Engineer: The target is the crossover junction endodeoxyribonuclease RuvC from Betaproteobacteria.

Target sequence: MATPLRILGIDPGLRCTGFGCIDVAGRHQVSYVGSGVIKPPTTLSEADRLKSLYASLTELLAHYQPQLAVVERVFVNVNPKSTLSLGQARGVAIAALAATDIEVKELTPLKIKQSIVGTGRADKAQVAHMVCRLLSLPKAPSSDAADALACALAFWHAGSP

Starting binder: QYPLDVEPDMLGLPGQEFDAILFRLRRMKRRLEASDDPDAEAKIAIIEELIEIAERMKEEALQ

In silico complex, binder last:
Amino acid sequence: MATPLRILGIDPGLRCTGFGCIDVAGRHQVSYVGSGVIKPPTTLSEADRLKSLYASLTELLAHYQPQLAVVERVFVNVNPKSTLSLGQARGVAIAALAATDIEVKELTPLKIKQSIVGTGRADKAQVAHMVCRLLSLPKAPSSDAADALACALAFWHAGSP
Amino acid sequence: QYPLDVEPDMLGLPGQEFDAILFRLRRMKRRLEASDDPDAEAKIAIIEELIEIAERMKEEALQ
Repeated sequence: MATPLRILGIDPGLRCTGFGCIDVAGRHQVSYVGSGVIKPPTTLSEADRLKSLYASLTELLAHYQPQLAVVERVFVNVNPKSTLSLGQARGVAIAALAATDIEVKELTPLKIKQSIVGTGRADKAQVAHMVCRLLSLPKAPSSDAADALACALAFWHAGSP
Repeated sequence: QYPLDVEPDMLGLPGQEFDAILFRLRRMKRRLEASDDPDAEAKIAIIEELIEIAERMKEEALQ
């Protein structure tokens, strides 16, 4: 009996990082493992918030023990400060993953939306709705967690034989 | 010192509350294992007992 592949999806952000973990075994055999958000306290310095994010991801990796992580690739936006902050959070997330020798993959928001909803123009509500359907959830996850779950699901769908 | 900044989703799935408890207990155990606390061994033993109780309660909730 094959052990399911455990995939951890990550939606990086310094104020809020989403995480979502699924187990996959076949094209239609996906199950929810867990999800949530990491919110480093805004009372901390930027450096301490990044340290908190790194530590929280390390704890989540120890908890879930995934074989594979998928990080949402972000594009530069029009706000330079938010772009820099997003890049810092993303870099910290990748460093935490790399420190554990977990295979790291990246997907763009367009690719995730196309894979999950069938259109790259999907809004957040449509993505969250499809995540709930695919994982048989009775209640929608938090917004950033839903994006992280979608990231993991999109990778599995794209890579599934 | 720092508050726990991981906020798991609670979606109404059976046993989820015990997953959150287990996450916190296992984190405490890992921190004690890495610490110089002279009482770490005794504290770890208590935490391991609590983990076993929480795992049993989760298993019962899934039945």

Analyst: All structures and binding outcomes here are computed predictions rather than measurements.

Engineer: Binder helix residue R31 only grazes target E59. Does R31K retain, exceed or fall short of the starting design's binding?

Analyst: It is predicted to retain it. Lysine makes no lasting contact, but there is apparently little to lose. The starting design remains the incumbent.

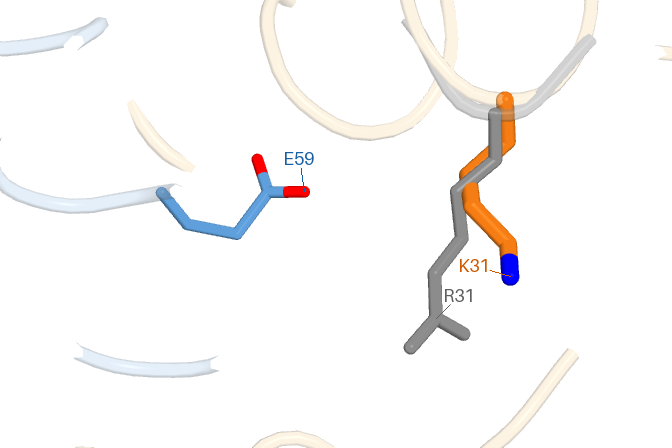
R31K beside target E59, with the old side chain gray, the new one orange and target residues blue. Throughout, dashed lines are the polar contacts of just the one model drawn; a bond that most other predictions lack is treated as absent in the text.

Engineer: In that helix, F23 rests against target E59, L60 and H63, while binder R30 forms a salt bridge with target E59 and touches A62. What happens to binding with F23Y, R30K and R31A?

Analyst: It likely goes down. No reliable bound structure emerges, so contacts cannot explain the loss.

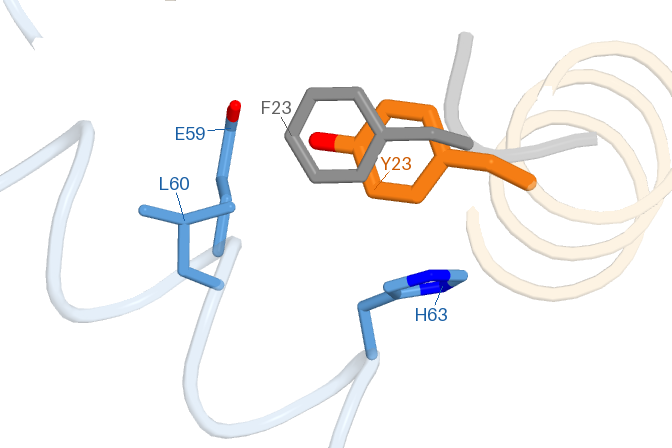
F23Y with target E59, L60 and H63.

Engineer: Binder loop residue D9 pairs backbones with target S35, hydrogen-bonds to S35, G36 and S142, and touches P141. Were the binder to carry D9G, how would it fare?

Analyst: Likely far worse than the incumbent, with its placement uncertain. Glycine removes the side chain's hydrogen bonds and may loosen the loop.

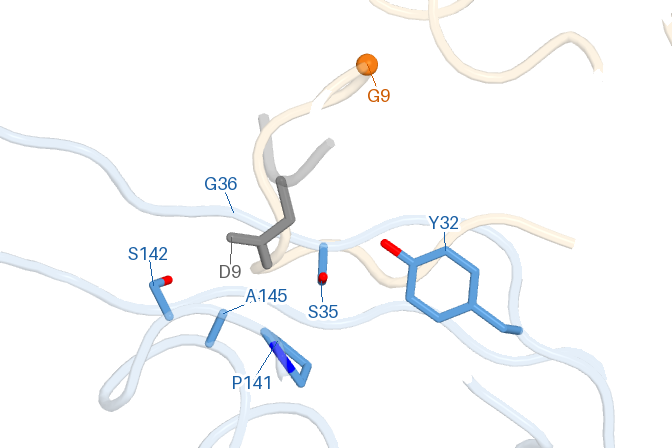
D9G overlaid on the earlier pose, near target S35, G36, P141 and S142.

Engineer: Classify D9V, at the same polar site, as affinity-enhancing, affinity-reducing or neutral.

Analyst: Strongly affinity-reducing in the prediction, with no dependable pose. Valine offers bulk but no side-chain hydrogen bonds, suggesting that filling the space is insufficient.

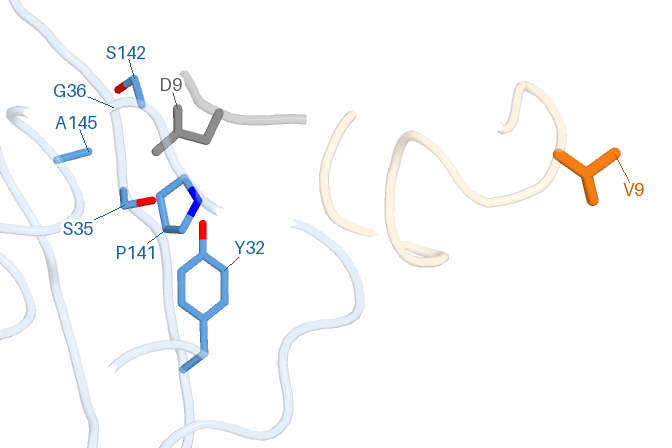
D9V overlaid on the earlier pose, near target S35, G36, P141 and S142.

Engineer: Binder D5 pairs backbones with target K39 and hydrogen-bonds to S52 and S56; binder E7 pairs with target V37. Do D5E and E7R, plus R30K at the salt bridge, retain the incumbent's binding?

Analyst: Predicted binding falls far short, and the pose is unresolved. Longer glutamate might fit the target serines poorly, but any of these mutations could contribute.

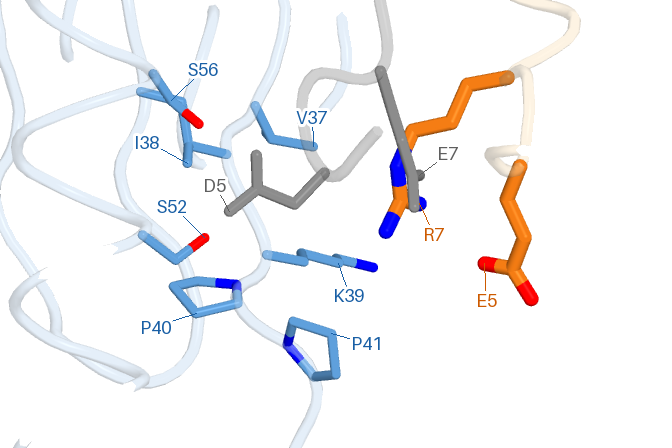
D5E and E7R overlaid on the earlier pose, near target V37, K39, S52 and S56.

Engineer: Binder L11 nestles among target Y32, L137, K139 and P141, and binder L13 meets target Y32 and P138. What happens with L11M and L13N, plus D9N at the polar site?

Analyst: Binding likely drops sharply, leaving no trustworthy pose. Losing aspartate's charge or the leucines' packing could each matter.

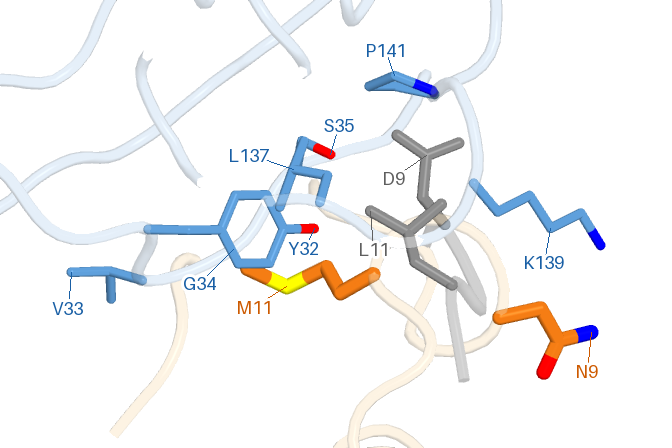
D9N and L11M overlaid on the earlier pose, near target Y32, S35, L137 and P141.

Engineer: How would the binder fare with D5V, L11W and F23M, replacing its contacts with target S52, Y32 and L60, respectively?

Analyst: Likely far worse. With several contact sites changed and no clear placement, the cause stays open.

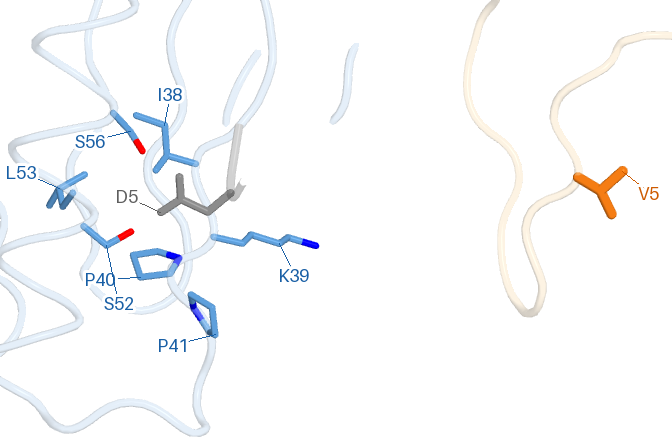
D5V overlaid on the earlier pose, near target K39, S52 and S56.

Engineer: Binder strand residue V6 lies against target F19 and S56. How would you classify V6L?

Analyst: As strongly affinity-reducing, by prediction. The pose is uncertain, but the site may need a compact side chain, or valine's preference for strands.

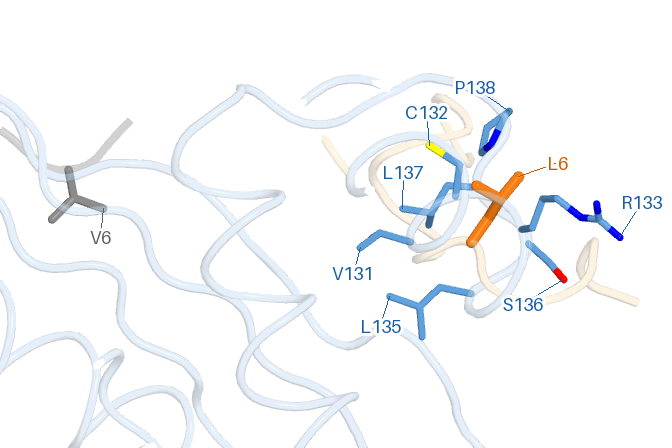
V6L overlaid on the earlier pose, with target V131, C132, R133 and L135.

Engineer: In the same strand, P8 just brushes target S35 and G36. Does P8F match, exceed or fall short of the incumbent?

Analyst: Its predicted binding far exceeds it. Phenylalanine reaches target F19 and L60, probably burying a hydrophobic patch that proline leaves unused. This design becomes the incumbent, so P8F carries forward.

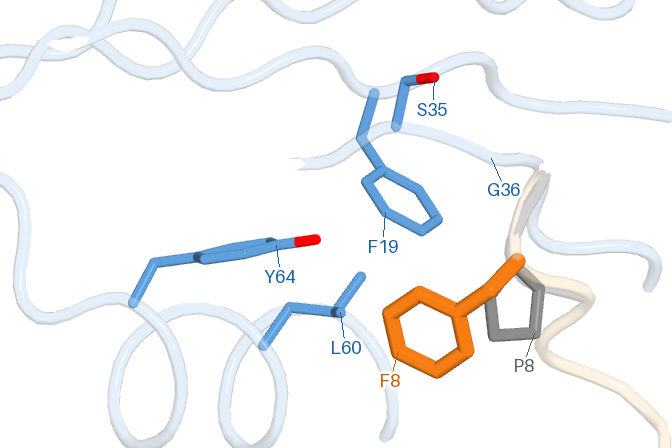
P8F with target F19, S35, G36 and L60.

Engineer: What happens with E7Q, L11E and F23Y, whose original residues touch target V37, the Y32 patch and the helix bearing L60, respectively?

Analyst: Binding likely falls steeply. Binder Q7 and Y23 preserve their contacts, but E11 only skims target K139, and binder L13 loses target Y32. Putting a charge in that hydrophobic patch is the likeliest cause, though it is not isolated.

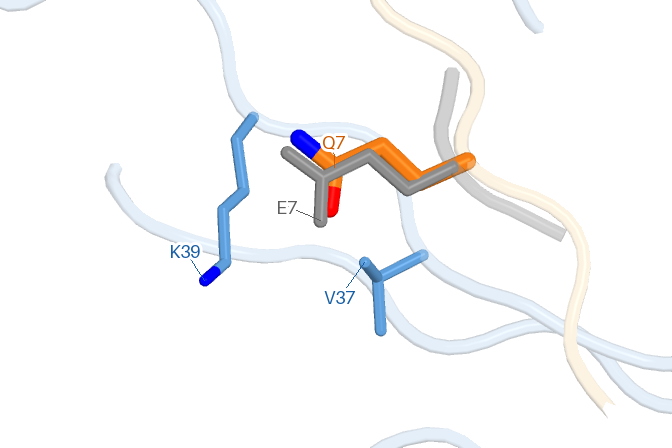
E7Q with target V37 and K39.

Engineer: Were F8N to replace the ring lying on target F19 and L60, how would the binder fare?

Analyst: Likely far worse, with no settled pose. Small, polar asparagine presumably cannot cover those hydrophobic residues.

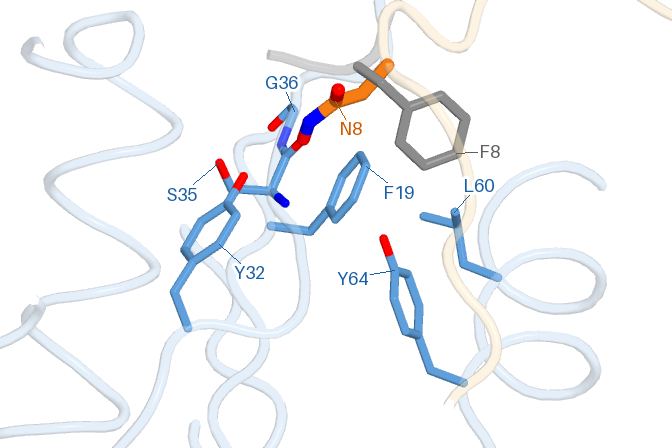
F8N with target F19, L60 and Y64.

Engineer: In the incumbent, M10 makes a backbone hydrogen bond to target K139, R30 touches target A62, and R31 now holds the salt bridge to target E59. Classify M10F with R30K and R31K.

Analyst: Affinity-reducing, as modelled. Binder F10 hardly reaches target K139, and neither lysine holds a contact. These losses seem to outweigh new contacts from binder F8 to target H63 and binder Q16 to target Y32.

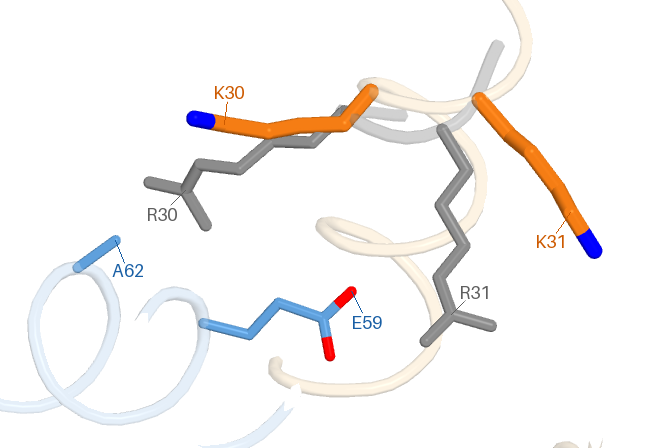
R30K and R31K with target E59 and A62.

Engineer: Binder F23 covers target E59, L60 and H63. Does F23G retain, exceed or fall short of the incumbent's binding?

Analyst: It is predicted to fall far short. Glycine scarcely meets target H63, and new contacts there from binder F8 and R26 do not compensate. Removing the ring probably leaves a gap, and glycine may weaken the helix.

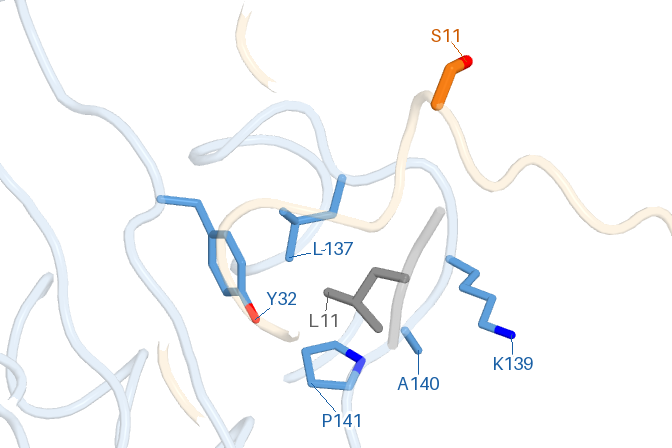
F23G with target E59, L60 and H63.

Engineer: Take a step back in the order: L11S comes just before F23G, against the same incumbent, and replaces the leucine among target Y32, L137, K139 and P141. What happens to binding?

Analyst: It likely drops heavily, with no credible placement. Serine is probably too small and polar for that patch.

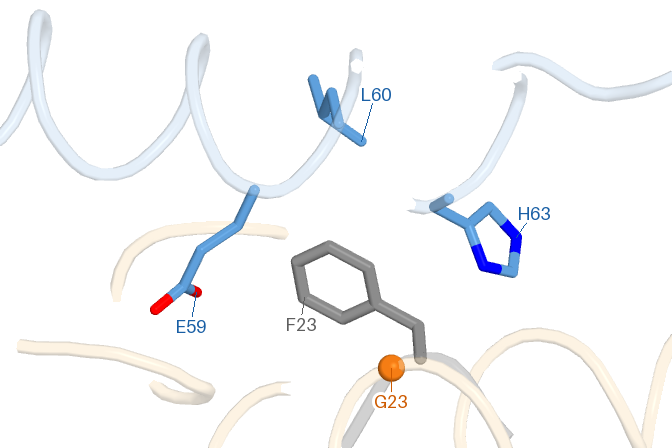
F23G with target E59, L60 and H63.

Engineer: How would the binder fare with E7Y, D9G and L13V, changing its contacts with target V37, S35 and Y32, respectively?

Analyst: Likely far worse, and its position is unclear. D9G is very damaging alone, so this says little about the other mutations.

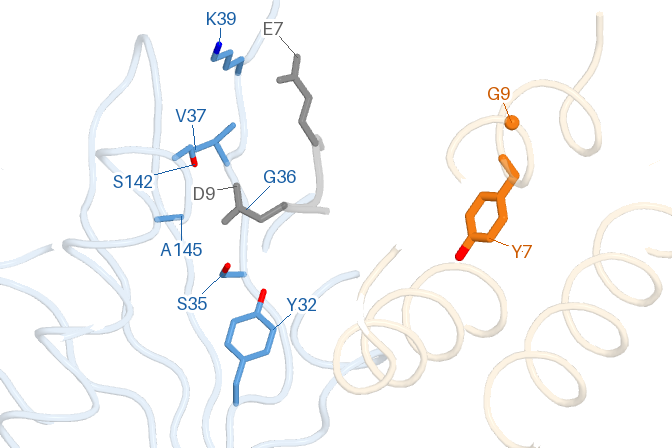
E7Y and D9G overlaid on the earlier pose, near target S35, V37 and S142.

Engineer: Binder R30 touches target A62, while A54 and K58, in the binder's second helix, make no persistent target contact. Classify R30M with A54V and K58R.

Analyst: Predicted to be affinity-enhancing. Binder M30 spreads across target T58, E59 and A62, and binder R26 gains a hydrogen bond to target H63. Binder V54 and R58 stay off the interface. Methionine's broader packing is a plausible reason, though the other mutations could help the fold. All three join P8F in the new incumbent.

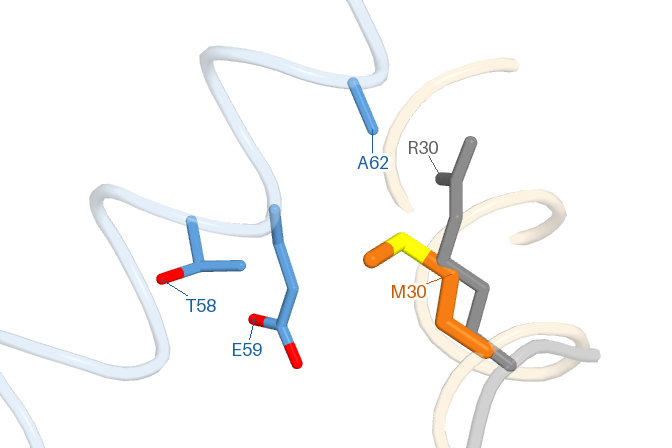
R30M with target T58, E59 and A62.

Engineer: Binder E7 meets target V37, F8 meets target F19 and L60, and L13 meets target Y32 and P138. Does a design with E7Q, F8L and L13M match, exceed or fall short of the incumbent?

Analyst: Its computed binding falls short. Binder Q7 keeps its contacts and M13 adds target L137, but binder L8 misses target L60 and binder D9 loses its bond to the backbone of target S142. Leucine's shorter reach may contribute.

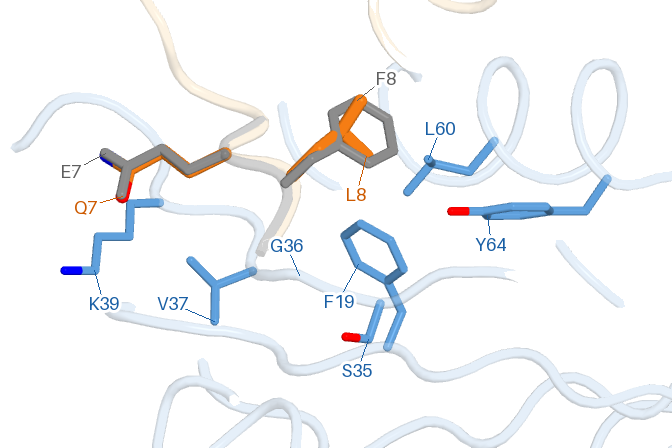
E7Q and F8L with target F19, V37 and L60.

Engineer: What happens with L11F, in the patch formed by target Y32, L137, K139 and P141?

Analyst: Binding likely stays put. Phenylalanine keeps those contacts and adds target P138, which binder L13 loses, apparently an even trade. The incumbent keeps L11.

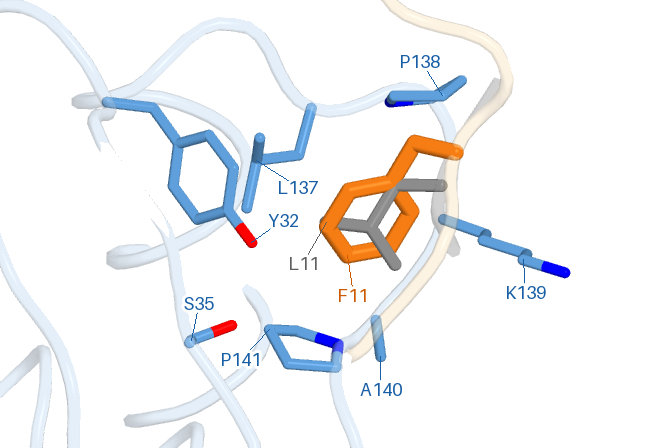
L11F with target Y32, L137, P138, K139 and P141.

Engineer: Were D9Q to replace the aspartate bonded to target S35, G36 and S142, how would the binder fare?

Analyst: Likely far worse, without a convincing pose. Glutamine is polar but longer and uncharged, so it probably cannot reproduce that network.

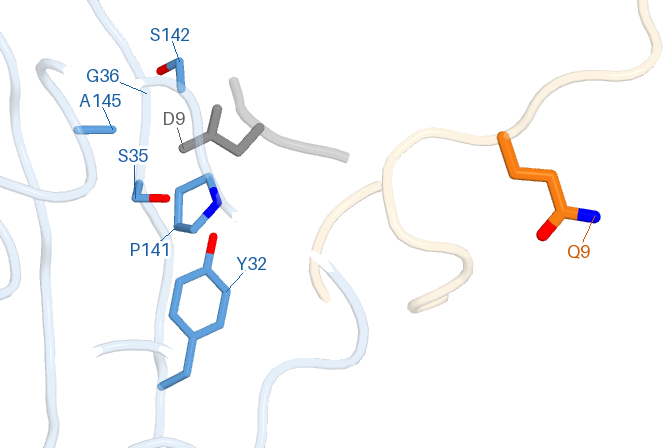
D9Q overlaid on the earlier pose, near target S35, G36, P141 and S142.

Engineer: Which design is best overall?

Analyst: The one carrying P8F, R30M, A54V and K58R, predicted to bind far better than the start, with a confidently modelled interface.

Final binder: QYPLDVEFDMLGLPGQEFDAILFRLRRMKMRLEASDDPDAEAKIAIIEELIEIVERMREEALQ

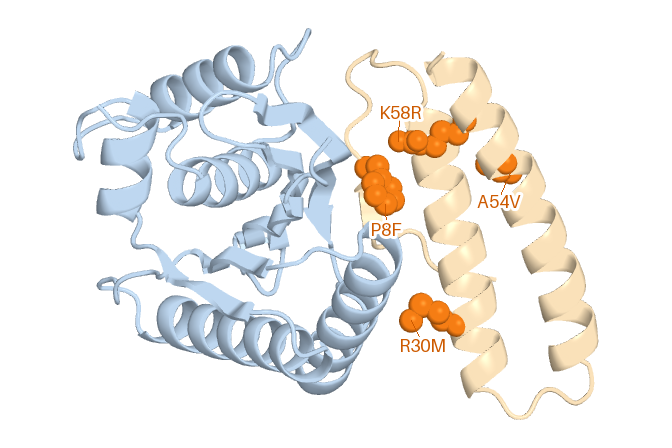
The final complex, with the target pale blue, the binder pale orange and the changed side chains as orange spheres.

Engineer: What does this target want from a binder?

Analyst: The predictions favor an extended segment whose backbone, at binder positions 5, 7 and 9, pairs with target K39, V37 and S35. Along it, they favor compact valine at 6, phenylalanine at 8 to cover target F19 and L60, and aspartate at 9 for target S35 and S142. Binder position 11 suits leucine or phenylalanine against the target's Y32 patch.

From the binder helix, the favored design lays F23 and M30 on the target helix spanning T58 to H63, while binder R27 and R31 form salt bridges with target E59. The predictions argue against replacing binder D9, lengthening V6 to leucine, putting small polar residues at 8 or 11, or stripping the side chain from 23.